# Shaping a nanobody against a bacterial peroxiredoxin

The target was a bacterial peroxiredoxin, and the site comprised two helical stretches with their neighboring loop and strand residues. The binder was a nanobody, a single antibody domain with three variable loops, CDR1 to CDR3.

Target sequence: MANKLFMMLQNTTPSNPHALGAPFFQAAAAATMDYEVEVVLTADAGLLMKKGVAENLRVKEGSPKSVYDFIKDAYDAGVVFKVCTPALELNNFTKDDLIEECSGVVGGAYVVEMVMDDDVKTLSY

Starting nanobody: EVQLVESGGGLVQPGGSLRLSCTASGMISKNYVMGWYRQAPGNQRELAATITSRGRTNYADSVKGRFTISRDKNTVYLQMNSLKPEDTAVYYCHLLEPLPSLSMDAYWGQGTQVTVSS

Predicted complex (target, then binder):
């Protein structure tokens, strides 16, 4: 049985704030259920891992929690965050610009390796 | 409403041991993560150890091999051995649970001072 959840976020972007809550909640909830959880952010979703971005975003205006708070809750639950190389290149930032909760940068082949692994369940946003 | 009741801090000499406990009540989910974060003066809060409601543990590198987290029902224990002056901090019990509103809630204890000094 699969014990790992792999989430790919591509369309979960700053330009659509209403979409920024559920993926991080589902990742955090899965981690509380003892699943190993990894989230890879690519394309414009990668901006959520850049310093200064998520802390200034809210799912709904006036909410007491920022998107960074959702990310931090998931991180505190044990979720691992990584960013794809294209997200850095397309959005002109480097690994030095990543928030502490992001553990690193991966290439495009990494996603295929995870999706093709029989022990991994996948979810895409 | 979740409540966290902490106990067990104190003053100990280097190389000594302490055991912290934290009892949780009022959770609405059967799935949660409990643990201990610590904060030394002038520093940010940092994770020390966590345990899920099903028993999966996680440790900061700085405490691996010296600290052991365990649980018995809704009480979580942190056994701290081979204590160093660098372990001096306020230790906060932490609980994170999913809510029906599809949001996570975090709860913090009052904090327990641990001082490792000659």

Residues are numbered sequentially along each chain, not by an antibody scheme. One target helix presented Phe25, Ala28, Ala29, Thr32 and Met33, followed by Asp34 in a loop. The other presented Asp73, Tyr75, Asp76 and Ala77, followed by Gly78.

At each step, a script made one or more swaps in the reference, meaning the best nanobody so far. All structures and binding effects were computed, not measured.

## CDR1, CDR3 and the two helices

Step 1 made the swaps Y32Q+V33S+M104W, and computed binding went down. In the reference, binder Val33 lay against target Thr32 and Ala77, while binder Met104 rested on target Phe25, Ala28 and Asp73. The variant could not be placed reliably. A polar serine or a bulky tryptophan may have spoiled that packing, but no swap could be singled out.

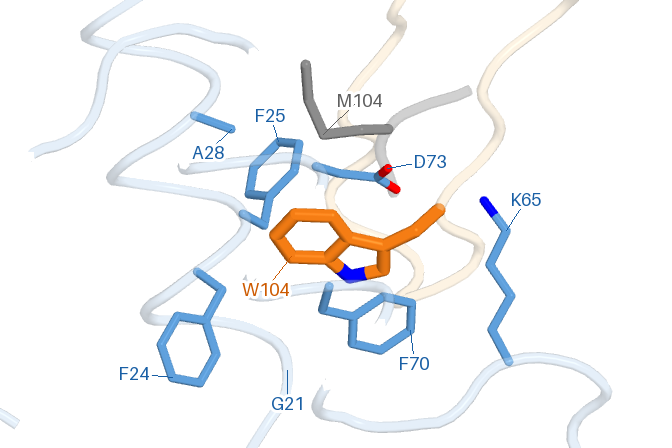
M104W is shown near target Phe25, Ala28 and Asp73, with the old side chain gray, the new one orange and target residues blue. Dashes in these pictures mark polar contacts in a single prediction; the text goes by what most predictions agree on, which may be fewer bonds.

## The helix end around target Tyr75

Step 2, N58R, brought a predicted gain and became the reference. Binder Asn58 had made no lasting contact, whereas arginine hydrogen-bonded to the backbone of target Tyr75 and lay against Gly78. Helix ends often expose backbone carbonyls, which probably suited this longer hydrogen-bond donor.

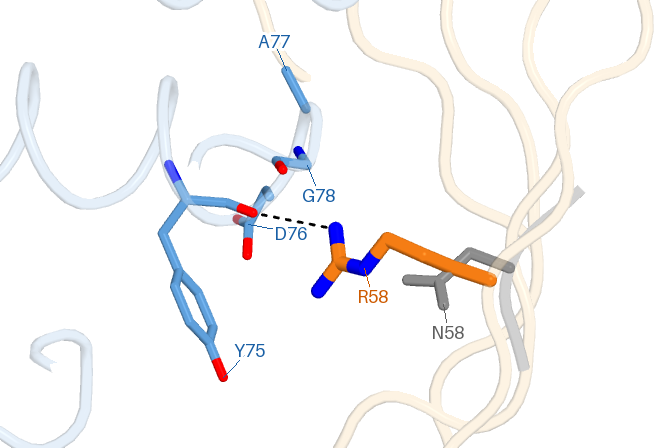
N58R is shown beside target Tyr75, Asp76, Ala77 and Gly78.

## CDR3 near target Asp73 and Lys65

Step 3 tried L96H+S103Q, with a large predicted loss. Binder Leu96 had nestled against target Asp73, Asp76 and Ala77, and binder Ser103 had hydrogen-bonded to target Lys65. A polar ring and a longer amide could each have disturbed this fit, but there was no trustworthy bound structure to inspect.

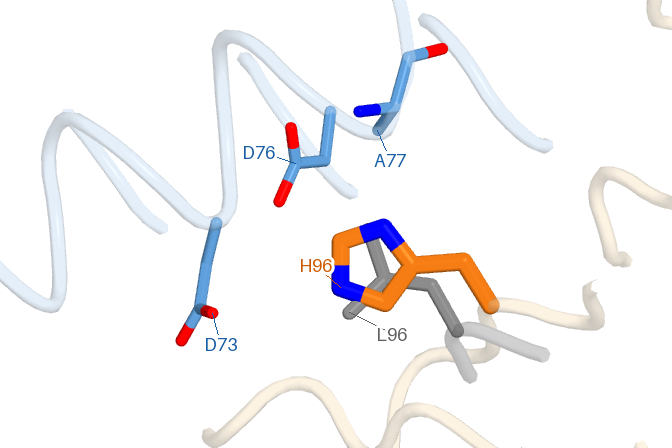
L96H is shown with target Asp73, Asp76 and Ala77.

In step 4, M104I was predicted to destabilize the complex. Like methionine, isoleucine touched target Phe25, Ala28 and Asp73 and hydrogen-bonded through its backbone to target Lys65. However, binder Leu96 lost its contact with target Asp73, and binder Ser103 lost its bond to target Lys65. In this version of the loop, the branched side chain may have displaced its neighbors.

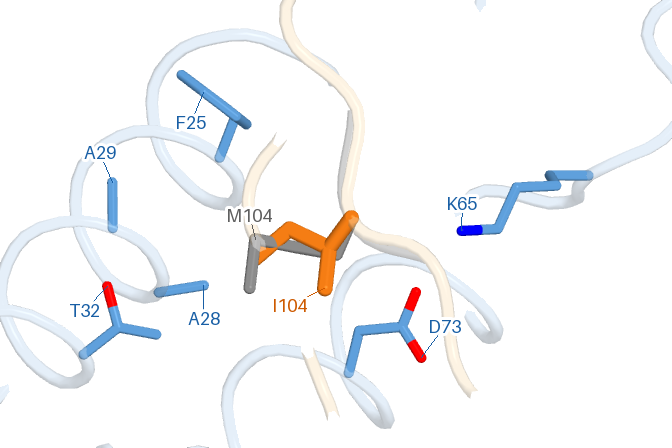
M104I is shown among target Phe25, Ala28, Lys65 and Asp73.

## The rim at target Thr32 and Met33

Step 5 combined Y32H+S53Q+L99Y and left predicted affinity about the same, so the reference stayed. Binder positions 32 and 53 only grazed target Thr32 before and after, and position 99 gave up a faint contact with target Phe25. Target Asp34 gained packing from binder Thr52 and a salt bridge from binder Arg56, without net benefit.

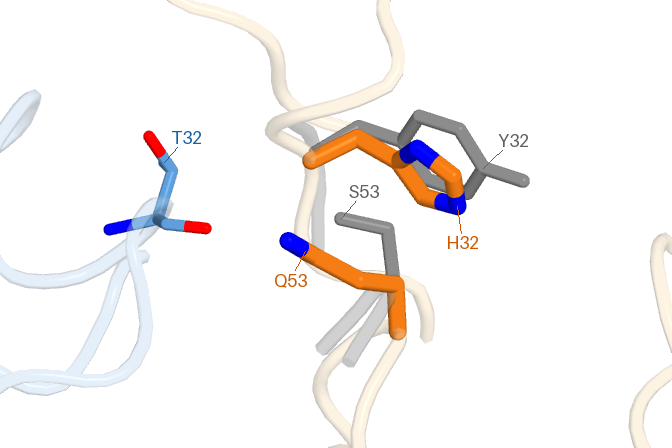
Y32H and S53Q are shown around target Thr32.

Step 6, Y32N alone, made no appreciable difference to computed binding and was not kept. Asparagine brushed target Thr32 as lightly as tyrosine had, suggesting that the aromatic ring contributed little.

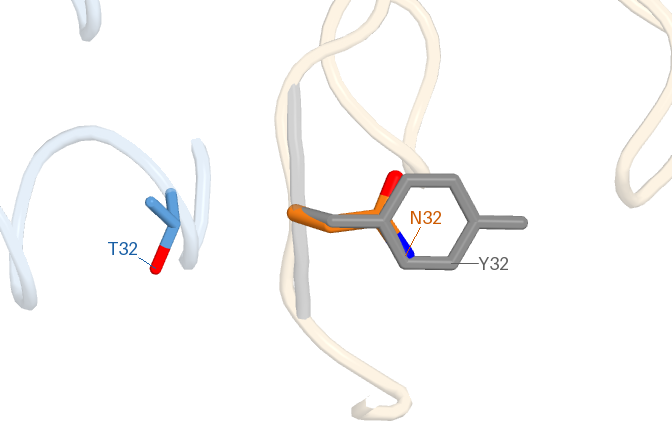
Y32N is shown next to target Thr32.

With N31L+Y32N in step 7, predicted affinity decreased. Binder Asn31 had touched both target Thr32 and Met33, but leucine retained only Met33. Because Y32N alone had been neutral, the loss pointed to N31L. Leucine's shape or lack of polarity may have fitted this rim less well.

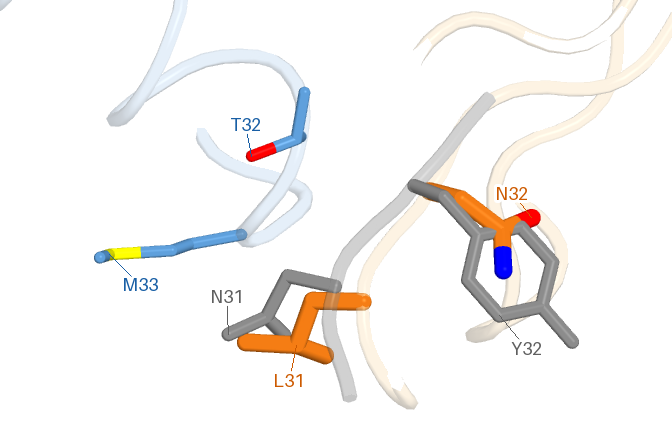
N31L and Y32N are shown with target Thr32 and Met33.

## CDR2 beside target Gly78

Step 8, R58L, was disfavored by the calculation. Leucine's side chain could not hydrogen-bond to the backbone of target Tyr75, and it scarcely reached Gly78. With asparagine apparently too short and leucine both short and nonpolar, the position seemed to reward reach combined with a donor group.

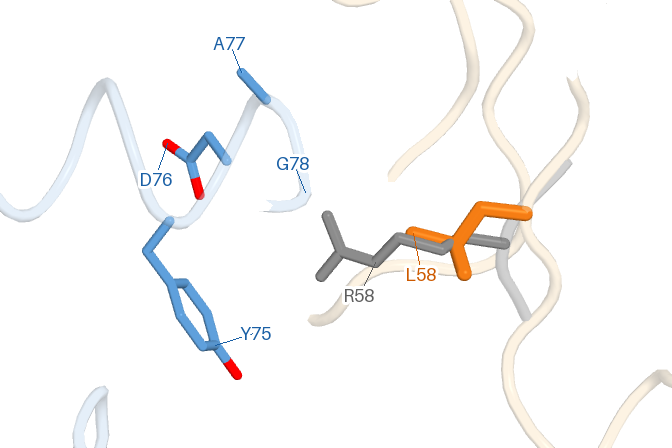
R58L is shown near target Tyr75 and Gly78.

## CDR3 over target Phe25

Step 9 introduced L102D, and computed binding went up, so Asp102 joined Arg58 in the reference. Both leucine and aspartate leaned on target Phe25, and the contacts did not explain the gain.

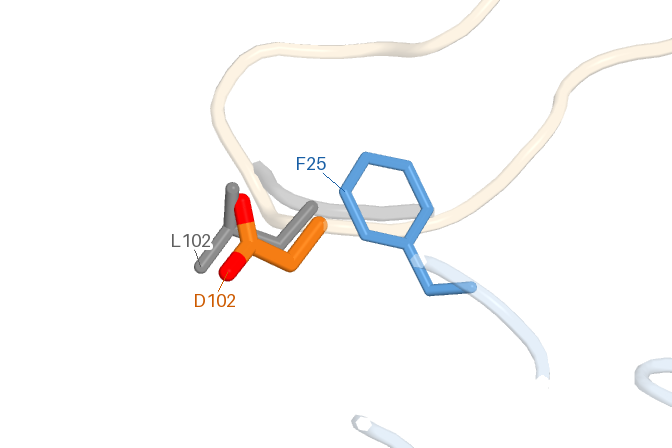
L102D is shown beside target Phe25.

Step 10 paired N31H+P98L and gave a predicted loss. Binder His31 still touched target Thr32 and Met33, and binder Leu98 reached beyond target Phe25 to Ala29 and Met33. Elsewhere, binder Met104 picked up target Thr32, binder Arg56 traded packing against target Glu36 for a bond to the Asp34 backbone, and binder Ser103 released target Lys65. Broader packing thus did not guarantee a gain, although neither swap could be blamed alone.

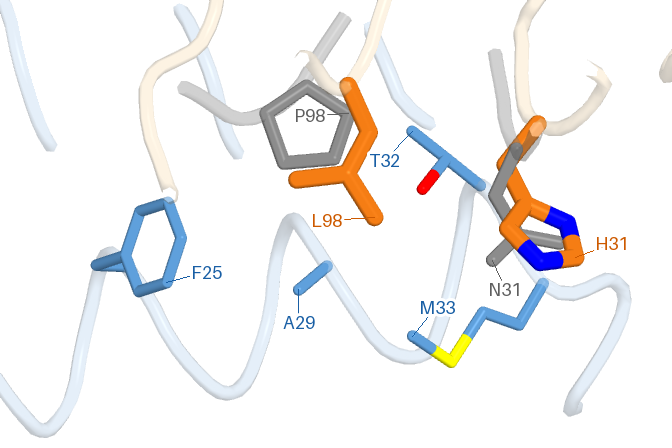
P98L and N31H are shown along target Phe25, Ala29, Thr32 and Met33.

## CDR2 at target Asp34

In step 11, T52V left computed binding essentially level and was not retained. Binder Thr52 had hydrogen-bonded to target Asp34, while valine, similar in shape but lacking the hydroxyl, simply rested against it. Either the bond was worth little or packing made up for it.

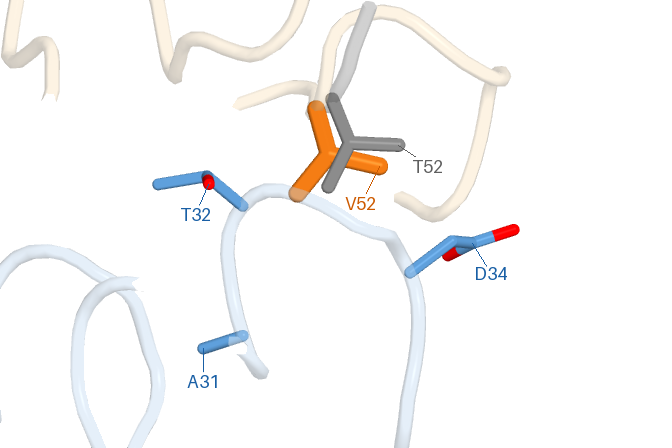
T52V is shown with target Ala31, Thr32 and Asp34.

## CDR1 and the base of CDR3

Step 12 made N31H+L96V+S103T, and predicted affinity decreased sharply. Binder His31 preserved the contacts with target Thr32 and Met33. The shorter Val96 kept target Ala77 but lost Asp73 and Asp76, and binder Thr103 merely skimmed target Phe25 instead of bonding to Lys65. CDR3 appeared to have loosened at two points, though any of the swaps could have contributed.

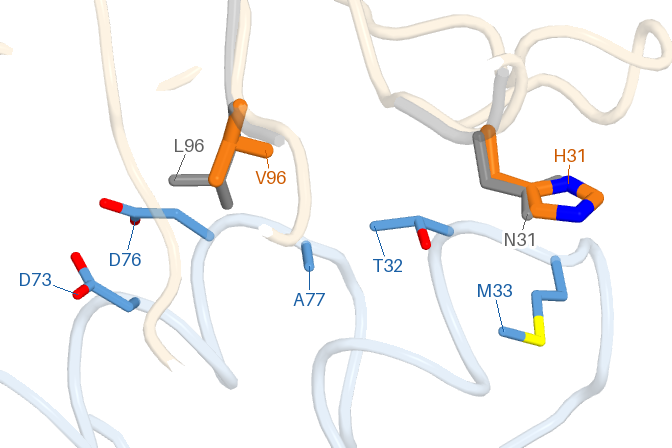
L96V and N31H are shown with target Thr32, Met33, Asp73, Asp76 and Ala77.

Step 13, N31H+L96V, was predicted to destabilize the complex greatly. No dependable binding arrangement emerged, so the fate of the old contacts on both target helices was unknown. The comparison with step 12 did show that a large loss did not require S103T.

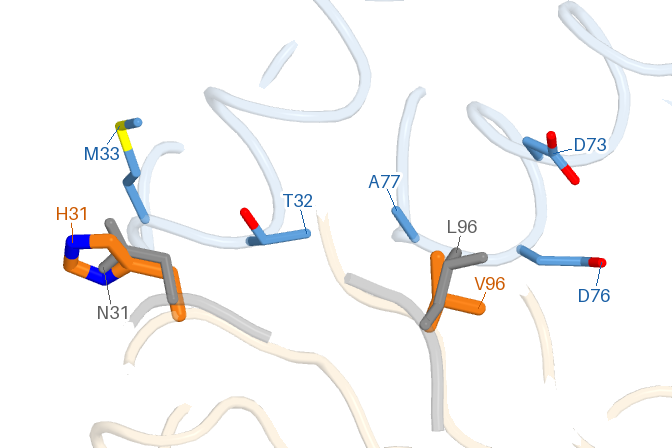
L96V and N31H are shown amid target Thr32, Met33, Asp73, Asp76 and Ala77.

Step 14, Y32N+L96V+D105G, was favored by the calculation, and all three swaps entered the reference. Binder Val96 held target Asp76 and Ala77 but not Asp73. Binder Asn32 still only grazed target Thr32, and binder position 105 had no stable contact as either aspartate or glycine.

These contacts did not account for the gain. Glycine may have let CDR3 settle differently, or removed a charge unwelcome near an acidic surface, but it was never tested alone. Valine was evidently tolerable in this company, which cast some suspicion on binder His31 in the earlier losses.

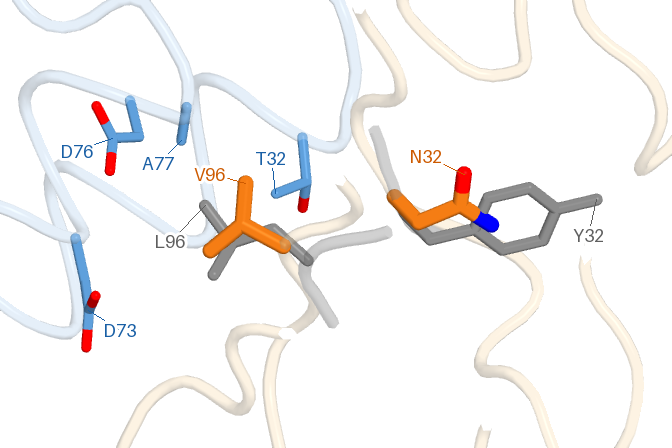
L96V and Y32N are shown with target Thr32, Asp73, Asp76 and Ala77.

## The patch of target Phe25, Ala28 and Ala29

Step 15 applied P98L+M104I, and predicted affinity increased, making this the reference. Binder Pro98 had by then touched target Phe25 and Thr32, whereas leucine covered Phe25 and Ala29. Binder Ile104 kept target Phe25, Ala28 and Asp73, without the backbone bond to Lys65. Elsewhere, binder Asn32 formed a backbone-to-backbone hydrogen bond with target Thr32, binder Val33 lost touch with that threonine, and binder Thr52 gained packing against target Asp34.

Branched aliphatic side chains plausibly suited this nonpolar patch. Yet M104I alone and P98L with N31H had given predicted losses, so the benefit probably depended on their pairing or on the surrounding sequence.

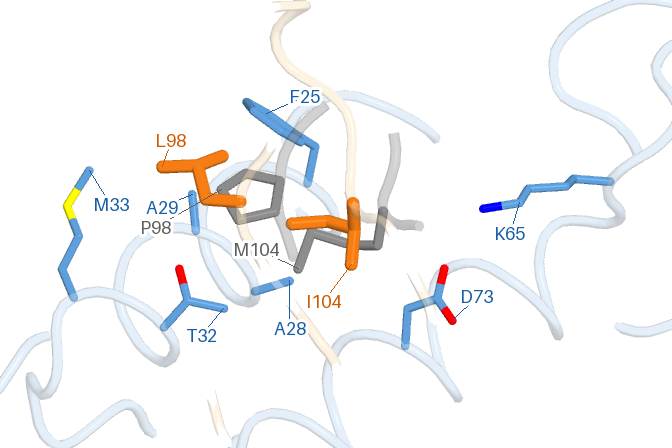
M104I and P98L are shown near target Phe25, Ala28, Ala29, Thr32 and Asp73.

## The interface as a whole

The best design came from step 15 and carried Y32N+N58R+L96V+P98L+L102D+M104I+D105G. It showed a large predicted gain over the start, with a confidently modelled interface.

Final nanobody: EVQLVESGGGLVQPGGSLRLSCTASGMISKNNVMGWYRQAPGNQRELAATITSRGRTRYADSVKGRFTISRDKNTVYLQMNSLKPEDTAVYYCHLVELLPSDSIGAYWGQGTQVTVSS

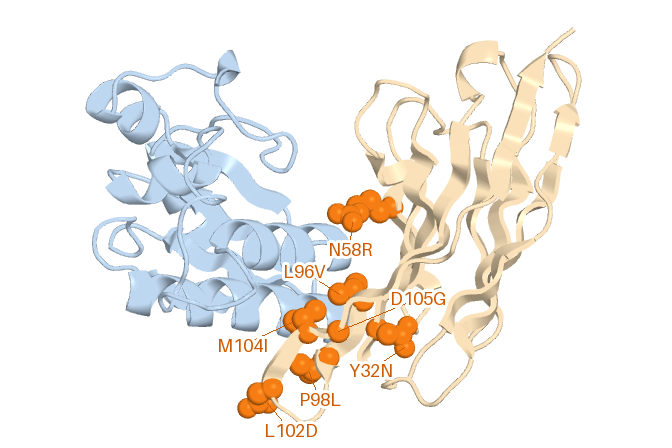
The whole final complex is shown with the target pale blue, the binder pale orange and the side chains that differ from the start as orange spheres.

The predictions favored aliphatic packing across both helices: binder Leu98 and Ile104 on the patch around target Phe25, and binder Val33 and Val96 on target Ala77. At binder position 102, also against target Phe25, aspartate was preferred to leucine.

Around this core, the favored design used polar side chains. Binder Arg58 reached the backbone of target Tyr75 and outperformed both shorter alternatives. Binder Tyr37 hydrogen-bonded to target Asp76 and binder Arg56 formed a salt bridge with target Asp34, though neither was varied. Asparagine remained the best-supported choice at binder position 31, while positions 32 and 52 tolerated the swaps tried.

The calculations argued against leucine at binder positions 31 and 58 and, less specifically, against the combinations containing His31, Ser33 with Trp104, or His96 with Gln103. They supported binder Val96, Leu98 and Ile104 only in suitable company, favoring a CDR3 whose side chains were chosen together.